# Substitutions in an antibody Fv against a DUF6898 protein

The target, a DUF6898 domain-containing protein from Alphaproteobacteria (possibly a single domain of it): MNYAPDTGRGAGQPVRLGEVLFEFSAVGNSVKVCAVDTDTLVEATIFGPVSAGEPALRHAALQKLRYVLRKKQAEADTNKRLYA

The starting Fv: VH: QVQLTESGPGLVAPSQSLSITCTVSGFPLRPAIVHWVRQPPGKGLEWLVVIRPYDETSYNSALKSRLSISKDNSKSQVFLKMNSLQTDDTAMYYCARAQTLKYWGQGTTLTVSS VL: DIELTQSPATLSVTPGDSVSLSCRASQSISDYLHWYQQKSHESPRLLIKYANELLSGIPSRFSGSGSGTDFTLSINSVETEDFGMYFCQQNKDYPYTFGGGTKLEIK

The target site combines strand residues Leu21, Glu23, Val36 and Leu41 with loop residues Arg16 to Glu19 and Thr38 to Thr40. H: and L: mark the binder's heavy and light chains, each numbered sequentially; unprefixed residues belong to the target.

Every structure and outcome here is a computational prediction, and none comes from an experiment. The starting Fv, our current lead, has no reliably predicted placement on the target.

## Step 1: L:p.Asp31Glu/L:p.Tyr50Trp

Q: What follows from a longer acid in CDR-L1 and a larger ring in CDR-L2?

A: Computed binding goes down. Neither version docks convincingly, so contacts cannot tell us why.

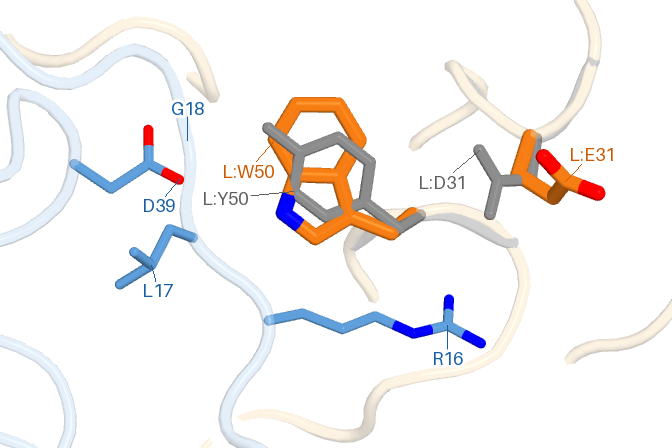
L:p.Asp31Glu/L:p.Tyr50Trp with target Arg16, Leu17, Gly18 and Asp39; close-ups show old side chains gray, new ones orange and target residues blue. The close-ups each come from a single predicted structure, whose polar contacts are dashed; the text follows the consensus of the predictions, so the two can differ.

## Step 2: H:p.Arg30Ile/H:p.Arg52Thr

Q: Suppose CDR-H1 and CDR-H2 each give up an arginine?

A: This is predicted to weaken binding. Positive charge is lost, but the placement remains too uncertain to blame that.

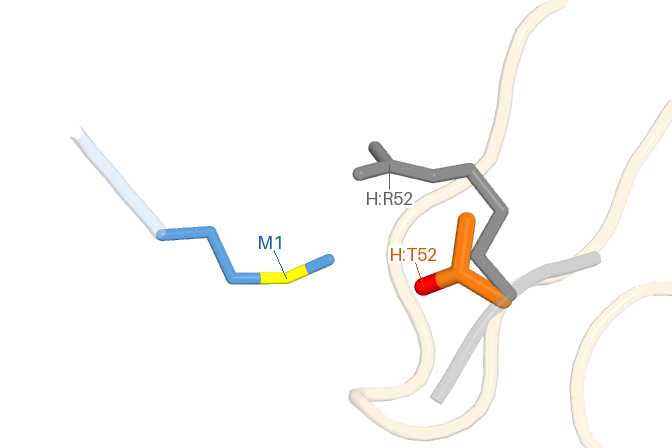
H:p.Arg52Thr with target Met1.

## Step 3: H:p.Tyr54Lys/H:p.Arg97Pro/L:p.Tyr50Leu/L:p.Glu53Leu

Q: What if CDR-H2 gains lysine, CDR-H3 proline and CDR-L2 two leucines?

A: The set is predicted to impair binding. Aromatic rings and charges change together, with no dependable interface to separate their effects.

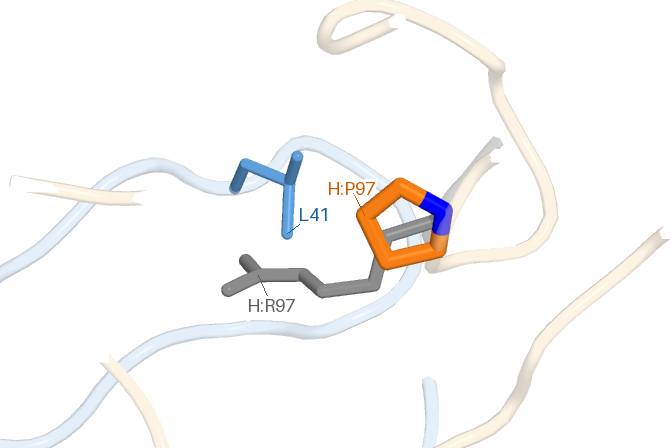
H:p.Arg97Pro with target Leu41.

## Step 4: H:p.Pro31Ile/L:p.Tyr32Ser

Q: How does a branched hydrophobe in CDR-H1 fare alongside a small serine in CDR-L1?

A: Computed binding stays about level. The docking is still unresolved, and the start remains the current lead.

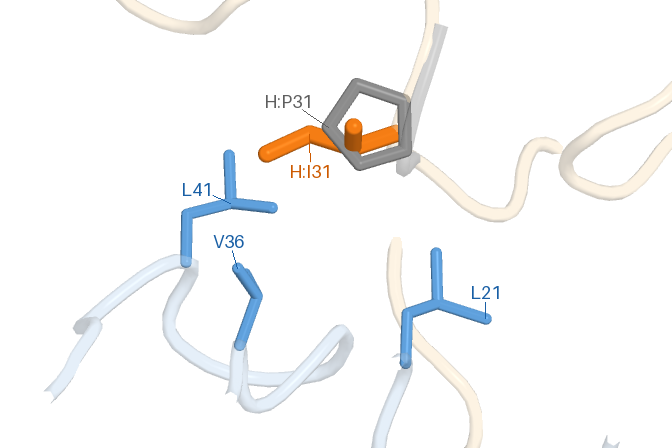
H:p.Pro31Ile with target Leu21, Val36 and Leu41.

## Step 5: H:p.Pro31Val/L:p.Tyr32Ser

Q: And the same serine paired with valine, one carbon smaller than isoleucine?

A: Computed binding is essentially unchanged from the current lead, again without trustworthy contacts.

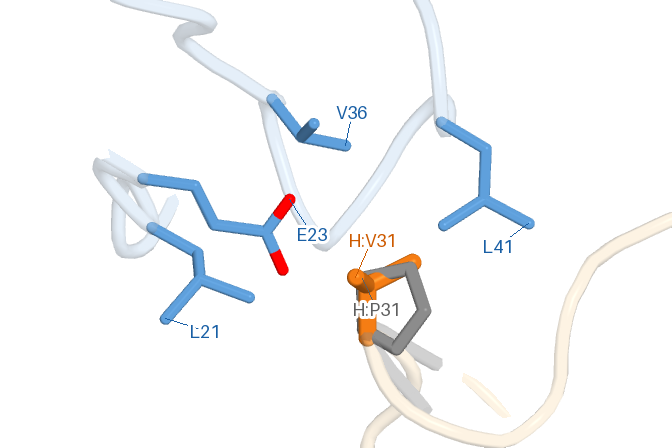
H:p.Pro31Val with target Leu21, Glu23, Val36 and Leu41.

## Step 6: H:p.Glu56Asp/L:p.Tyr50Met

Q: What about a shorter acid in CDR-H2 and flexible methionine in CDR-L2?

A: Down goes computed binding. No settled arrangement emerges to explain it.

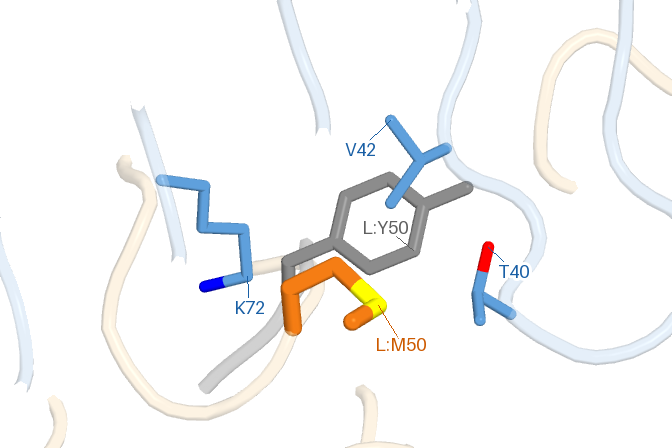
L:p.Tyr50Met with target Thr40, Val42 and Lys72.

## Step 7: H:p.Arg30Lys/H:p.Pro31Leu

Q: What happens when CDR-H1 keeps its positive charge and trades proline for leucine?

A: The pair is predicted to leave binding much as it was. Where the Fv sits is still unclear.

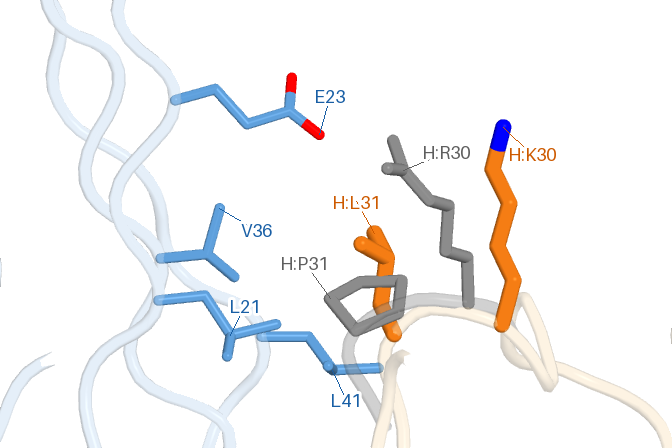
H:p.Arg30Lys/H:p.Pro31Leu with target Leu21, Glu23, Val36 and Leu41.

## Step 8: H:p.Pro31Arg/H:p.Ala98Leu/H:p.Thr100Ala/L:p.Tyr50Pro

Q: Now put arginine in CDR-H1, make CDR-H3 more hydrophobic and add proline to CDR-L2. What results?

A: Together these are predicted to weaken binding. With no credible docking, the cause stays open.

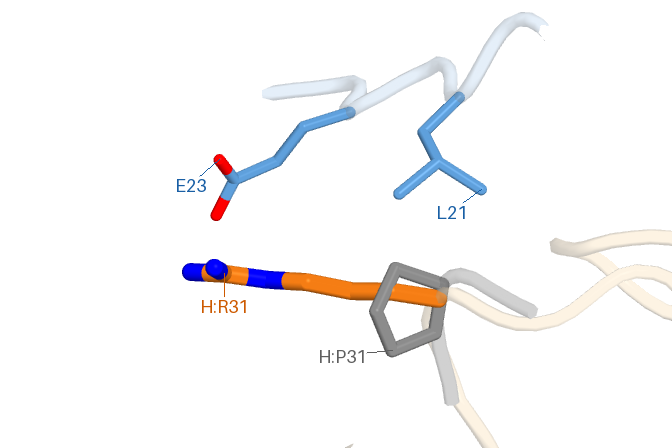
H:p.Pro31Arg with target Leu21 and Glu23.

## Step 9: H:p.Pro53His/H:p.Ala98Pro/L:p.Asp31Val/L:p.Tyr50His

Q: How do histidines in CDR-H2 and CDR-L2 combine with proline in CDR-H3 and valine in CDR-L1?

A: Computed binding goes down. Removing and adding prolines may reshape loops, but the uncertain model cannot confirm it.

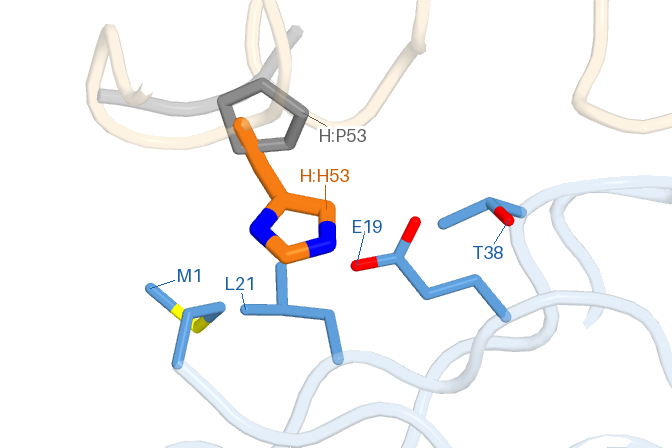
H:p.Pro53His with target Met1, Glu19, Leu21 and Thr38.

## Step 10: H:p.Arg52Gly/L:p.Tyr32Gly

Q: What if large side chains in CDR-H2 and CDR-L1 give way to glycine?

A: That is predicted to impair binding. Glycine offers less surface and more flexibility, though no reliable contacts support either explanation.

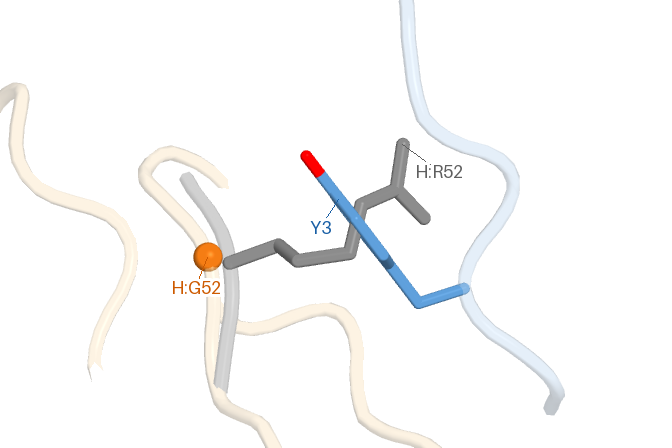
H:p.Arg52Gly with target Tyr3.

## Step 11: H:p.Gln99Asp/L:p.Asp31His

Q: Suppose CDR-H3 gains an acid while CDR-L1 loses one?

A: Computed binding drops, with no well-defined interface to account for it. The start is still the current lead.

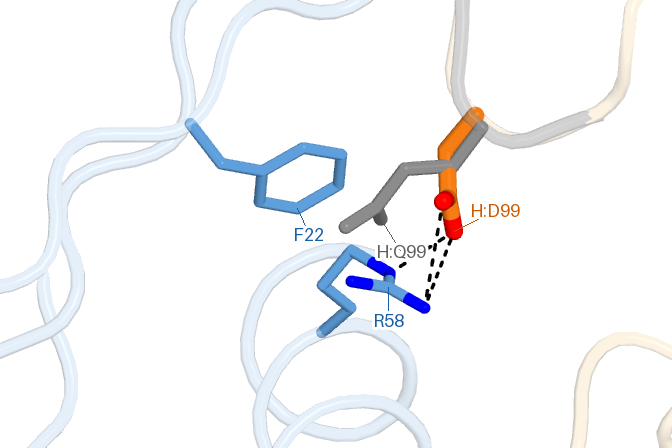
H:p.Gln99Asp with target Phe22 and Arg58.

## Step 12: H:p.Pro31Ile/L:p.Tyr50Trp

Q: What comes of pairing isoleucine in CDR-H1 with tryptophan in CDR-L2?

A: The pair is predicted to improve binding, and it becomes the current lead. A definite placement now appears. H:Ile31 nestles against target Leu21 and Leu41, matching hydrophobe to hydrophobe. L:Trp50 lies against Arg16, whose long, flat-ended side chain suits a broad ring.

Neither substitution brought a gain with its partner in step 1 or 4. They may need each other, or those partners may have masked a benefit.

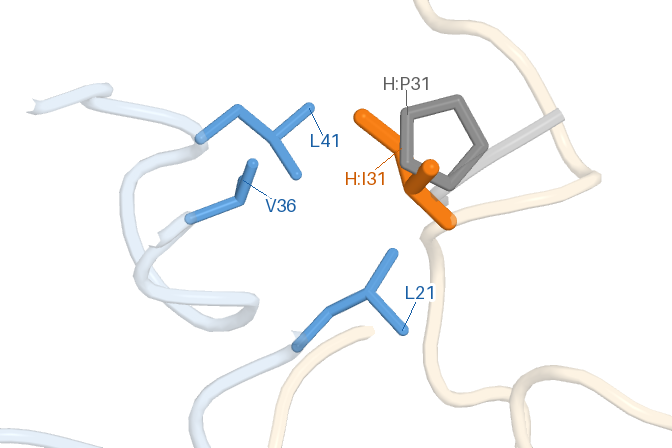
H:p.Pro31Ile with target Leu21, Val36 and Leu41.

## Step 13: H:p.Gln99Ser/L:p.Ile29Val

Q: What does trimming one side chain in CDR-H3 and another in CDR-L1 do?

A: Computed binding goes up sharply, and both substitutions carry forward. H:Gln99 rests on target Gly18 and hydrogen-bonds to the Glu19 backbone. H:Ser99 gives these up, keeps the bond from its own backbone to Asp39, and adds one from its hydroxyl. A short donor plausibly fits well beside that carboxylate.

The Fv also shifts, and L:Tyr94 gains a hydrogen bond to Glu19. Neither L:Ile29 nor L:Val29 holds a lasting target contact, but an indirect contribution remains possible.

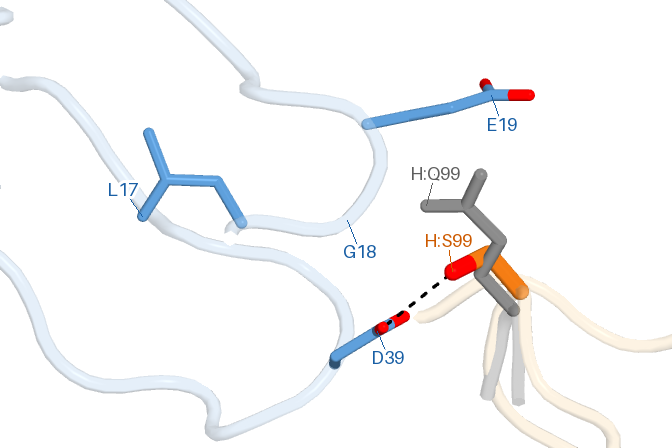
H:p.Gln99Ser with target Leu17, Gly18, Glu19 and Asp39.

## Step 14: H:p.Thr100Asn/H:p.Lys102Glu/L:p.Asp31Glu/L:p.Tyr94His

Q: Consider an amide and a charge reversal in CDR-H3, a longer acid in CDR-L1 and histidine in CDR-L3. Which way does it go?

A: These are predicted to strengthen binding, giving a new current lead. L:Glu31 preserves the salt bridge of L:Asp31 to target Arg16. H:Asn100 only grazes Asp39, like the threonine it replaces, and H:102 makes no persistent contact either way. L:His94 loses the tyrosine's hydrogen bond to Glu19.

The gain may come from another shift of the Fv: L:Trp50 now also covers Leu17 and Gly18, and its backbone hydrogen-bonds to Arg16. No single substitution can take the credit, and L:Glu31 was part of a losing pair in step 1.

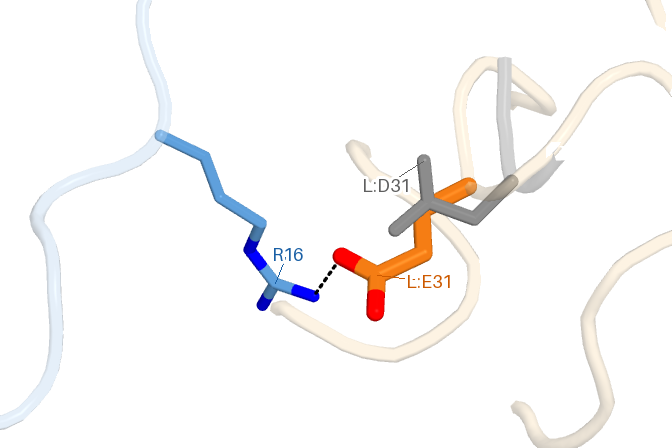
L:p.Asp31Glu with target Arg16.

## Step 15: H:p.Ile31Asp/H:p.Tyr54Asn

Q: What if small polar side chains enter CDR-H1 and CDR-H2?

A: Computed binding goes down steeply, and the Fv no longer docks reliably. In the current lead, H:Ile31 meets target Leu21 and Leu41, while H:Tyr54 leans on Leu21 and Glu23 and hydrogen-bonds to the latter. Aspartate probably suits the leucines poorly, and asparagine lacks the ring's reach, but their shares cannot be separated.

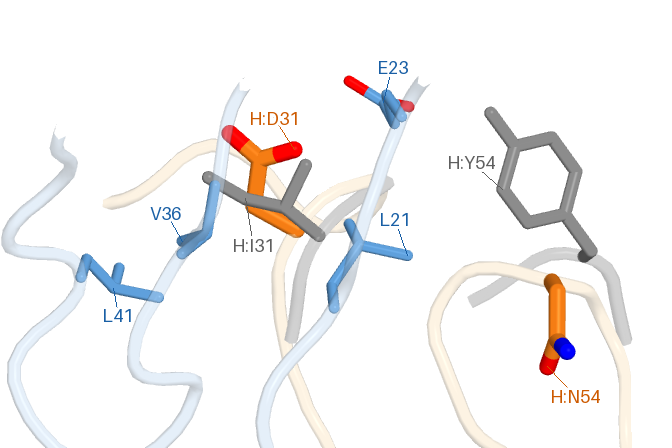
H:p.Ile31Asp/H:p.Tyr54Asn with target Leu21, Glu23, Val36 and Leu41.

## Step 16: H:p.Arg30Glu/H:p.Ile31Leu/H:p.Tyr54Ala/L:p.Tyr96Phe

Q: How about a charge reversal and an isomer swap in CDR-H1, alanine in CDR-H2 and one less hydroxyl in CDR-L3?

A: The combination is predicted to impair binding severely. H:Glu30 loses the arginine's salt bridge to target Glu23 and may repel that acid. H:Ala54 drops the tyrosine's contacts, and H:Leu31 merely brushes Leu21, Thr38 and Leu41. L:Phe96 loses a faint touch on Glu19.

Elsewhere, L:Trp50 lets go of Leu17 and Gly18 and loses its backbone bond to Arg16. New packing of H:Pro28 against Leu41 evidently does not compensate. The current lead stands.

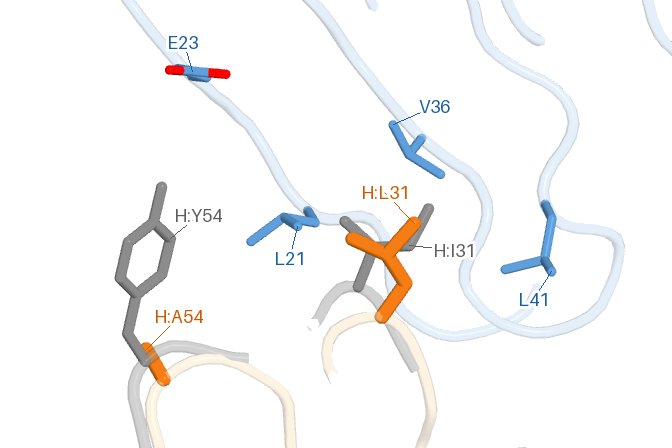
H:p.Ile31Leu/H:p.Tyr54Ala with target Leu21, Glu23, Val36 and Leu41.

## Step 17: H:p.Arg30Gln/H:p.Ser99Lys

Q: What happens if CDR-H1 loses a positive charge and CDR-H3 gains one?

A: This is predicted to weaken binding greatly. H:Gln30 makes no lasting contact, so the bridge to target Glu23 disappears. H:Lys99 keeps the backbone bond to Asp39 but forms no salt bridge with it, resting on Gly18 as glutamine did. The serine's hydroxyl bond is gone, as are the contacts L:Trp50 gained in step 14. Either substitution, or both, could be responsible.

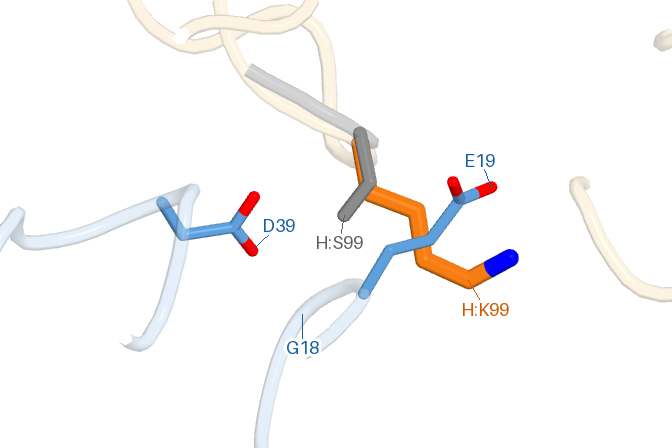
H:p.Ser99Lys with target Gly18, Glu19 and Asp39.

## The resulting design

The best design overall comes from step 14: VH: QVQLTESGPGLVAPSQSLSITCTVSGFPLRIAIVHWVRQPPGKGLEWLVVIRPYDETSYNSALKSRLSISKDNSKSQVFLKMNSLQTDDTAMYYCARASNLEYWGQGTTLTVSS VL: DIELTQSPATLSVTPGDSVSLSCRASQSVSEYLHWYQQKSHESPRLLIKWANELLSGIPSRFSGSGSGTDFTLSINSVETEDFGMYFCQQNKDHPYTFGGGTKLEIK

It carries H:p.Pro31Ile/H:p.Gln99Ser/H:p.Thr100Asn/H:p.Lys102Glu and L:p.Ile29Val/L:p.Asp31Glu/L:p.Tyr50Trp/L:p.Tyr94His. Its computed binding is far above the start's, although confidence in the modelled interface is only moderate.

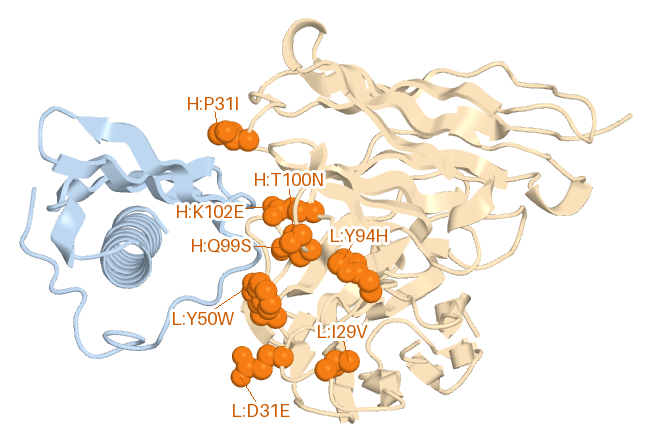
The whole complex, with the target pale blue, the binder pale orange and side chains that differ from the start as orange spheres.

## What this target wants

The predictions favor hydrophobic cover for target Leu21 and Leu41, supplied by H:Ile31 with H:Phe27, H:Pro53 and H:Tyr54. The nearby acids take positive charges and hydrogen-bond donors. H:Arg30 and H:Tyr54 engage Glu23, while H:Arg52 bridges to Glu19, against which H:Ile33 also packs. At Asp39, the small H:Ser99 hydrogen-bonds, H:Ala98 packs and H:Arg97 bonds to the backbone.

For target Arg16, the models favor a broad ring at L:Trp50, acids at L:Glu31 and L:Glu53, and a hydrogen-bonding partner at L:Asn52.

They argue against an acid at H:31, an acidic or neutral residue at H:30, a small side chain at H:54 and a long one at H:99. Every substitution was tried in company, so these preferences remain inferences about predicted binding.